# Fitting a minibinder to an acidic, aromatic site on a DUF2247 family protein

How does a small protein settle onto a surface where charged and aromatic side chains sit side by side? Carboxylates are costly to take out of water unless they find polar partners, while rings offer broad faces for packing. Our target, a DUF2247 family protein or possibly one domain of it, presents both along a helix and its flanking loops.

Target sequence: MKLQPTPAQAMALLASGMLDVEAFPDIAAQWLADGMDSENLRMLAGADNEDPNDIRDLWTSTLKDLELQPIPLEERWPLIWAYELATWKAGERTKGQVLRDAVRYLREVEYEDRDADEAYDLWQLWDELSSNYYLPLRTDAEIWADVERYLHSFD

Our starting minibinder, 87 residues long: MAKEKRKKLVDDLNISPFRKKNRLRLIDGIVEGKRPISHFSVFFMLKDLFGKSIKEAKDLIGDDEKNFEEAKQKVKDFLKKYKDEDE

Folding the sequences together gives this model.
Amino acid sequence: MKLQPTPAQAMALLASGMLDVEAFPDIAAQWLADGMDSENLRMLAGADNEDPNDIRDLWTSTLKDLELQPIPLEERWPLIWAYELATWKAGERTKGQVLRDAVRYLREVEYEDRDADEAYDLWQLWDELSSNYYLPLRTDAEIWADVERYLHSFD
Amino acid sequence: MAKEKRKKLVDDLNISPFRKKNRLRLIDGIVEGKRPISHFSVFFMLKDLFGKSIKEAKDLIGDDEKNFEEAKQKVKDFLKKYKDEDE
Repeated sequence: MKLQPTPAQAMALLASGMLDVEAFPDIAAQWLADGMDSENLRMLAGADNEDPNDIRDLWTSTLKDLELQPIPLEERWPLIWAYELATWKAGERTKGQVLRDAVRYLREVEYEDRDADEAYDLWQLWDELSSNYYLPLRTDAEIWADVERYLHSFD
Repeated sequence: MAKEKRKKLVDDLNISPFRKKNRLRLIDGIVEGKRPISHFSVFFMLKDLFGKSIKEAKDLIGDDEKNFEEAKQKVKDFLKKYKDEDE
């Protein structure tokens, strides 16, 4: 079973534009398995392949049922980063996906999160990779090795 | 000599050793003509070296191609002070 975000992690991902409707049913199923419960949560867990608007409505109702609150900007990145690392360590997210997600986060929060240090570090590595076919300073392999070493520094 | 100036420029920044290493590689690459000036390069230079706020830096690297080209020229002009090869 794939790792799903905790409620706090899901709210951080949602607030940062990083959680898509297709993920909601599996998240709901995991929250049920973890002991959370409501009628809307049960319906959402079974709503895979339903109309996206219906899934969004169930999601909204589920958040209300569970009294989940918006996550303020300063709490978002640590929660997102923990989830990204966990899924990378589990082999469910590649180092390339982690890299792209970090850049996406910064763009989605309009670069307002000054304390998302890991995201900025990864943005620089992504920028170097994206520019490497111009006149390489070092090989793609060396840059990817640096990405991997960076991620392992959080073991 | 210019290489030493570039290193001091980066070393004086209040950023991590990881960032210092990567920022210096980037600056050296740009000055030596080995690396293009990218959106990241402009953002970093505006925020960390020119003292612009995050909002100002974001606005200059945003959707407007004219603003981005102006910011690129500011980066080029700034880095001219850190080149040897024009002597």

Every structure and binding verdict here comes from computation, not experiment. Each trial modifies the baseline, the best design so far. All substitutions are in the binder, and every residue numbered above 100 belongs to the target.

At the outset, the binder's second helix places F18 against D121, L125 and Y150, pairs R19 with D117 and D121, and pairs R25 with E128. The following loop brings R35 to S131 and L137. From the third helix, F40 and F43 cover W123, and the fourth helix reaches E110 and Y111.

## Trial 1: K to R at position 47, I to T at position 54

The predicted effect is strongly positive. In the third helix, K47 has no stable partner, whereas R47 hydrogen-bonds to Y120 and the Y111 backbone and packs against Y120 and R114, despite the latter's like charge. In the fourth helix, I54 only packs against Y111 and R114; T54 packs against Y111 and E112 and bonds to the Y111 backbone.

Both new side chains plausibly help satisfy an exposed loop backbone, though we cannot divide the credit. Both enter the baseline.

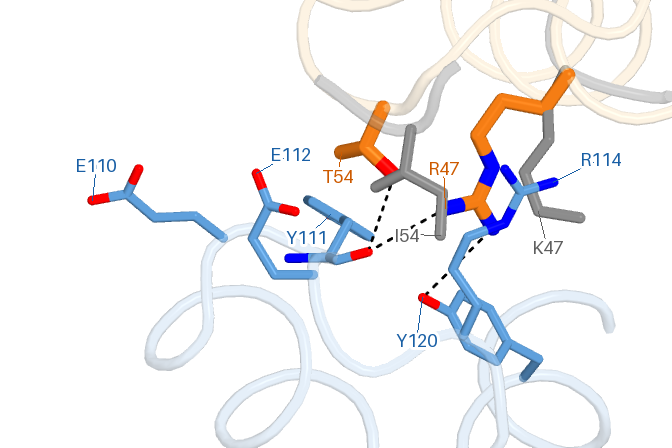
K to R at position 47 and I to T at position 54 near Y111, E112, R114 and Y120, with old side chains gray, new ones orange and target residues blue. These views use one predicted model apiece and draw its polar contacts as dashes; the text follows the consensus of the predictions, so the two can differ.

## Trial 2: R to Y at position 23, R to W at position 25

This pair is expected to hurt badly. In the baseline's second helix, R23 only grazes Q124, while R25 lies against L137 and R138. With rings at both positions, no reliable binding arrangement emerges, so we have no new contacts to inspect.

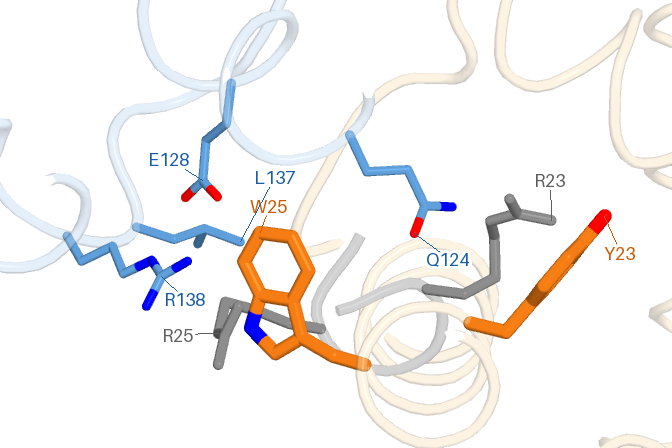
R to Y at position 23 and R to W at position 25, with Q124, E128, L137 and R138.

## Trial 3: F to M at position 18, R to M at position 35

The variant underperforms in silico by a wide margin. F18 rests on D121, L125 and Y150, but M18 merely brushes D121. In the loop, M35 keeps the packing R35 had on L137 and adds E128. The binder shifts, and R19 loses its salt bridge to D121. Both the thinner packing and the lost charge could contribute.

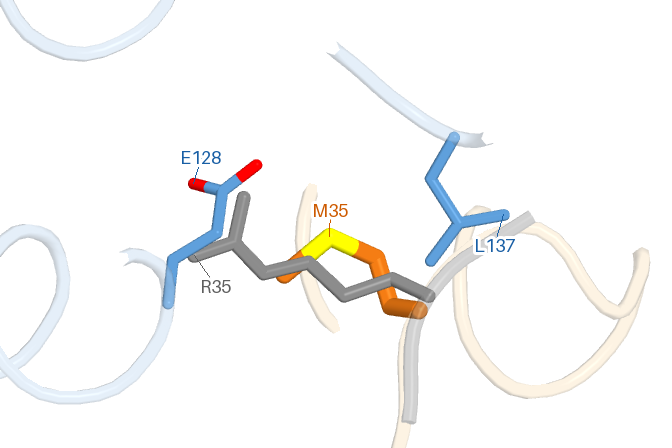
R to M at position 35 beside E128 and L137, with the old binder superimposed on the new pose.

## Trial 4: N to G at position 22, R to Y at position 25

Here the predicted effect is sharply negative. N22 packs on Q124 and hydrogen-bonds to R138, next to R25's contact with L137 and R138. The variant has no dependable pose. Glycine removes the amide and tends to loosen helices, but the tyrosine could equally be responsible.

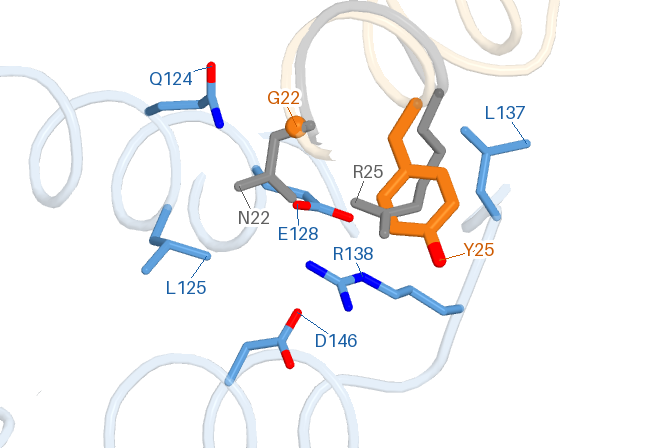
N to G at position 22 and R to Y at position 25, with Q124, E128, L137 and R138.

## Trial 5: S to H at position 38, F to Y at positions 40 and 43

These substitutions are expected to hurt considerably. S38 sits at the edge of D127, F40 packs on Y111 and W123, and F43 on Y111. No convincing complex is modelled afterward. Perhaps the added hydroxyls are awkward to bury among the target's rings, although the bulkier histidine is also a suspect.

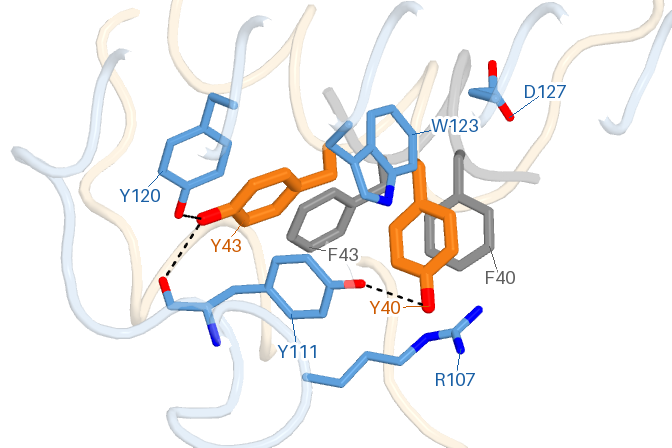
F to Y at positions 40 and 43, with Y111, Y120, W123 and D127.

## Trial 6: N to S at position 22, K to L at position 34

In silico, this design underperforms severely. The loop residue K34 has only glancing contact with L135 and L137, whereas N22 engages Q124 and R138. The new pose is too uncertain to read. Serine may be too short to replace asparagine, an inference that also fits glycine.

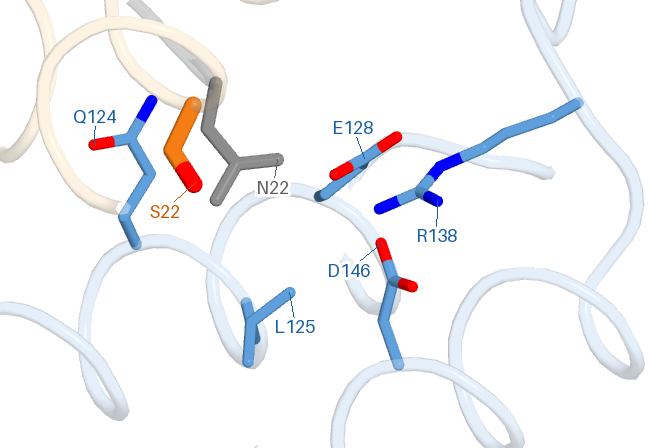
N to S at position 22, with Q124, E128 and R138.

## Trial 7: R to I at position 19, K to D at position 52

We get a large negative predicted effect. R19 forms salt bridges with D117 and D121; I19 packs on D121 and Y150 but cannot balance their neighborhood's negative charge. D52 loses the faint loop contact K52 had with R114. Leaving the aspartates without their arginine seems the likelier cost.

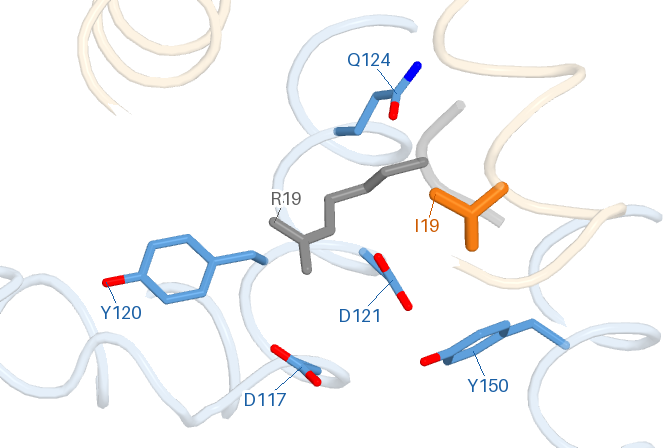
R to I at position 19, with D117, Y120, D121 and Y150.

## Trial 8: F to V at position 44, F to M at position 50

This variant outperforms the baseline in silico. F44, in the third helix, packs on Y120 and W123, yet V44 makes no lasting target contact, and neither does either residue at loop position 50.

Elsewhere, R23 gains a hydrogen bond to Q124 and R25 a salt bridge to E128, while T54 loses its backbone bond. The local contacts do not explain the gain; the binder may simply seat differently. We carry both substitutions forward.

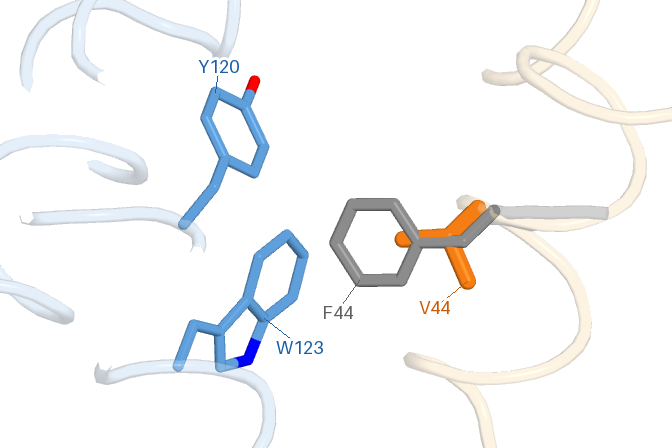
F to V at position 44, with Y120 and W123.

## Trial 9: N to D at position 14, R to K at position 25

The pair is expected to hurt a great deal. Loop position 14 has no steady partner before or after. K25 keeps the positive charge but loses R25's salt bridge to E128 and its packing on L137 and R138. Arginine's reach and flat guanidinium group may matter beyond charge alone.

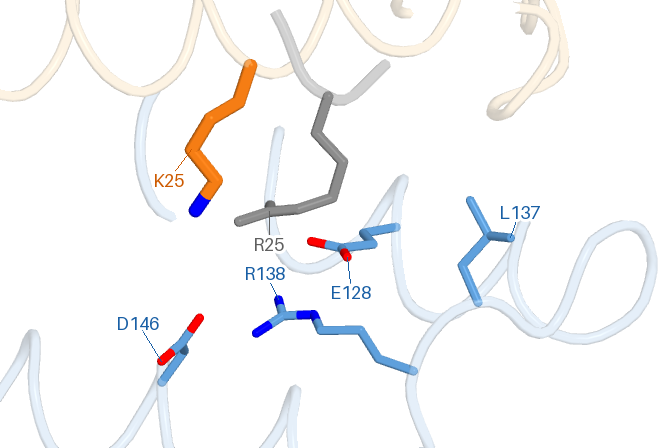
R to K at position 25, with E128, L137 and R138.

## Trial 10: N to D at position 14, F to L at position 18

The predicted effect is heavily negative. D14 again finds no partner. F18 spans D121, L125, D146 and Y150, while L18 touches only D121. R35 gains salt bridges to D127 and E128, but R25 loses its own to E128. In this setting, the rearranged contacts apparently do not make up for the losses.

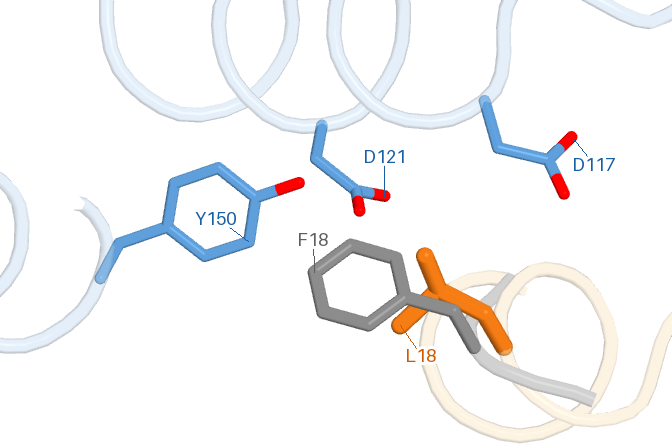
F to L at position 18 near D117, D121 and Y150, with the old binder superimposed on the new pose.

## Trial 11: R to E at position 25, P to L at position 36

This design underperforms in silico, though less drastically. E25 loses the arginine's contacts with E128, L137 and R138, possibly because it now shares E128's charge. In the loop, P36 packs on S131 and Y134, and L36 moves that packing to Y134 and L135.

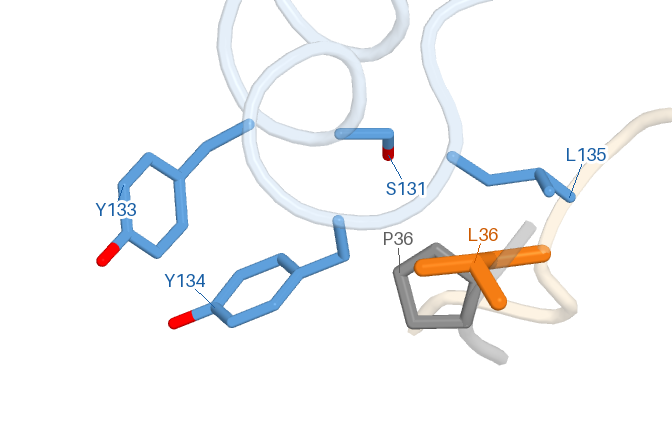
P to L at position 36, with S131, Y134 and L135.

## Trial 12: R to S at position 35, S to R at position 41

The exchange is expected to hurt substantially. R35 hydrogen-bonds to N132 and the backbones of E128, S131 and L135; S35 retains only packing on L137. In the third helix, R41 forms a salt bridge with D127, which S41 hardly reaches. That new pairing seems a poor trade for the loop network.

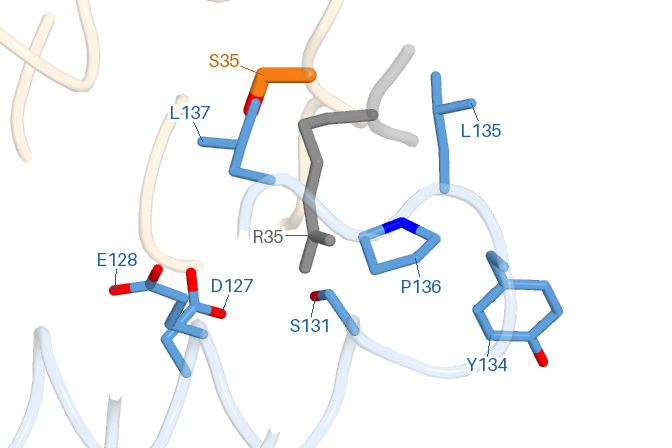
R to S at position 35, with E128, S131, L135 and L137.

## Trial 13: R to Y at position 47, K to P at position 58

The predicted effect is negative and large. Y47 still packs on R114 but loses the hydrogen bonds to Y111 and Y120. P58 gives up K58's salt bridge to E110 and may also distort the fourth helix. Both remove polar links at the same end of the site.

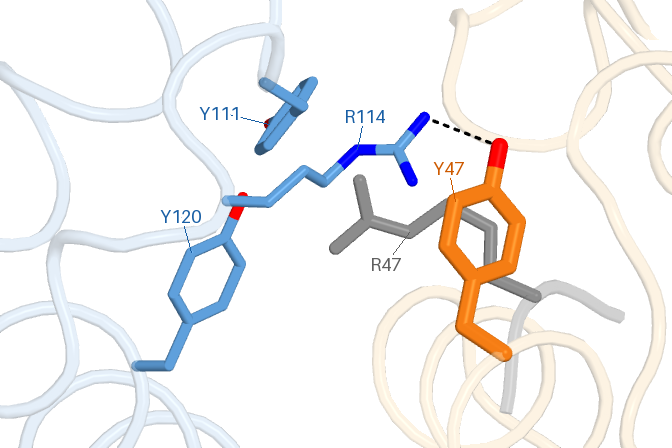
R to Y at position 47, with Y111, R114 and Y120.

## Trial 14: F to L at position 18, R to L at position 23, R to Y at position 35

Together these underperform markedly in silico. L18 keeps D121 and Y150 but loses L125 and D146, and L23 cannot make R23's hydrogen bond to Q124. Y35 bonds to E128 and packs on Y133 and L137, yet lacks arginine's backbone network. Like methionine and serine, it may offer too few hydrogen-bond donors.

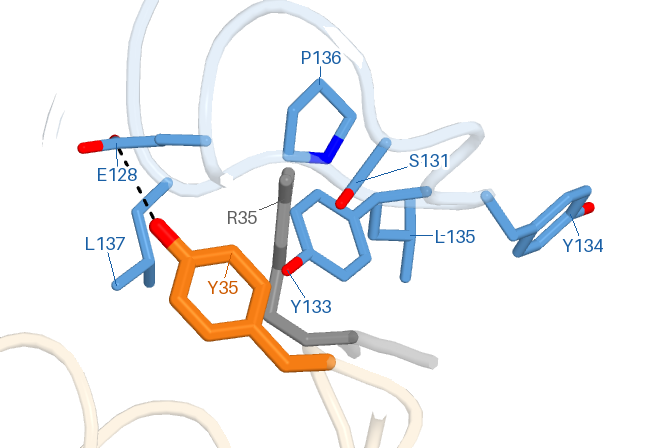
R to Y at position 35, with E128, Y133 and L137.

## Trial 15: K to N at position 34, F to K at position 40

We expect this pair to hurt severely. K34 packs on L137, and F40 on W123, Q124 and D127. The variant yields no trustworthy pose. Lysine might look suited to D127, but it probably replaces the ring's packing poorly.

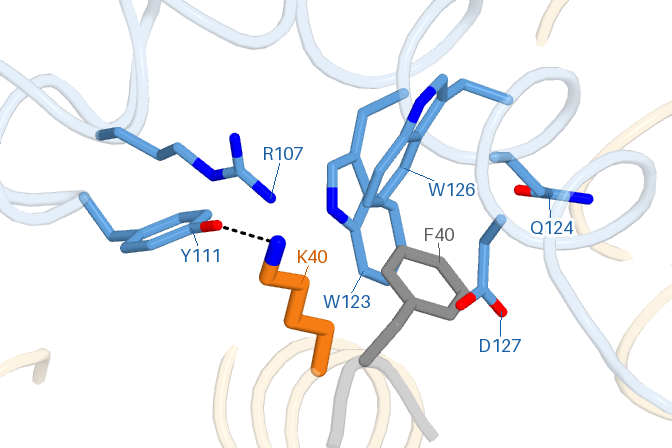
F to K at position 40, with W123, Q124 and D127.

## Trial 16: R to E at position 25, F to I at position 40, T to Y at position 54

The predicted effect is deeply negative. These substitutions disturb R25's pairing with E128, F40's packing on W123 and T54's fit against Y111 and E112. With no credible pose to examine, we cannot single out a cause.

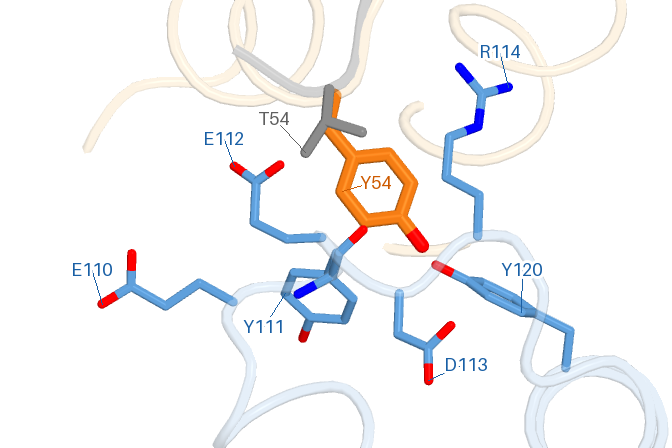
T to Y at position 54 near Y111 and E112, with the variant superimposed on the earlier design's pose.

## Trial 17: N to D at position 14, F to L at position 18, R to Y at position 23

This combination outperforms the baseline in silico, and we keep it. D14, previously an unengaged asparagine, sits near the like-charged D115. L18 retains only Y150 from F18's partners, and Y23 trades R23's hydrogen bond to Q124 for light contact with Y120 and Q124. Nearby, S16 moves its hydrogen bond from D121 to D117, and R19 loses its D121 salt bridge but bonds to the R114 backbone.

The design differs from trial 10 only by Y23, so that substitution makes the difference in this background. Its sparse contacts do not say why, and it did not succeed alongside W25.

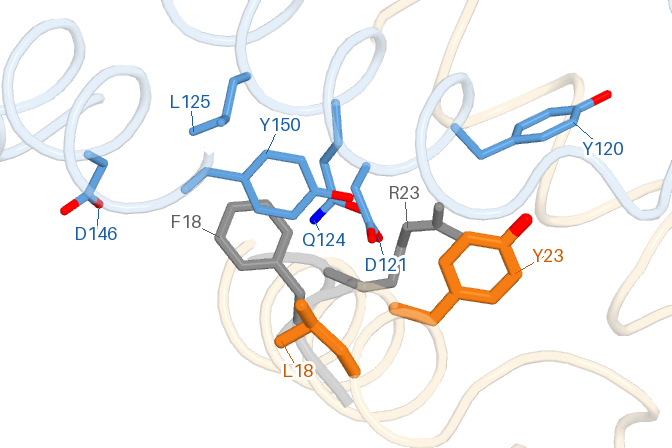
F to L at position 18 and R to Y at position 23, with Y120, D121, Q124 and Y150.

## What the predictions favor

The best design combines trials 1, 8 and 17. It far outperforms the start in silico, with a confidently modelled interface.

Final sequence: MAKEKRKKLVDDLDISPLRKKNYLRLIDGIVEGKRPISHFSVFVMLRDLMGKSTKEAKDLIGDDEKNFEEAKQKVKDFLKKYKDEDE

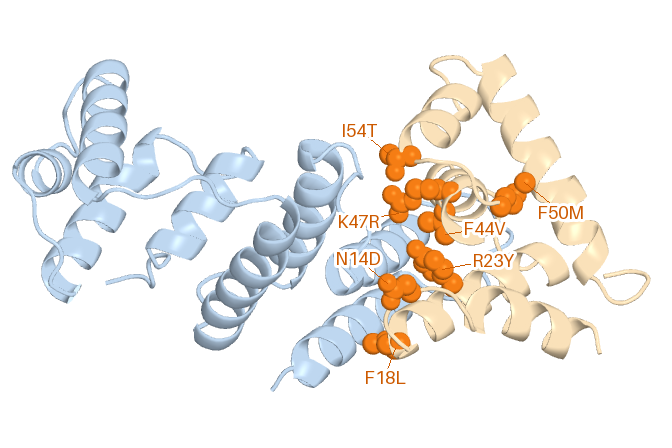
The final complex, with the target pale blue, the binder pale orange and side chains that differ from the start as orange spheres.

The predictions favor an aromatic center surrounded by long polar side chains. F40 and F43 cover the target's W123, with F43 also on Y111. R19 pairs with D117, R35 with D127 and E128, and K58 with E110, while N22 hydrogen-bonds to D121 and, through its backbone, Q124. At the Y111 loop, R47 supplies hydrogen bonds and the small T54 packs. Every variant replacing R25 underperforms, although its final contacts do not explain that preference.

They disfavor removing these arginines, shortening N22 or replacing F40, with the caution that none was changed alone. Not every ring is needed: F44 can go, and position 18 accepts leucine when accompanied by D14 and Y23. For this target, judge a substitution together with its neighbors.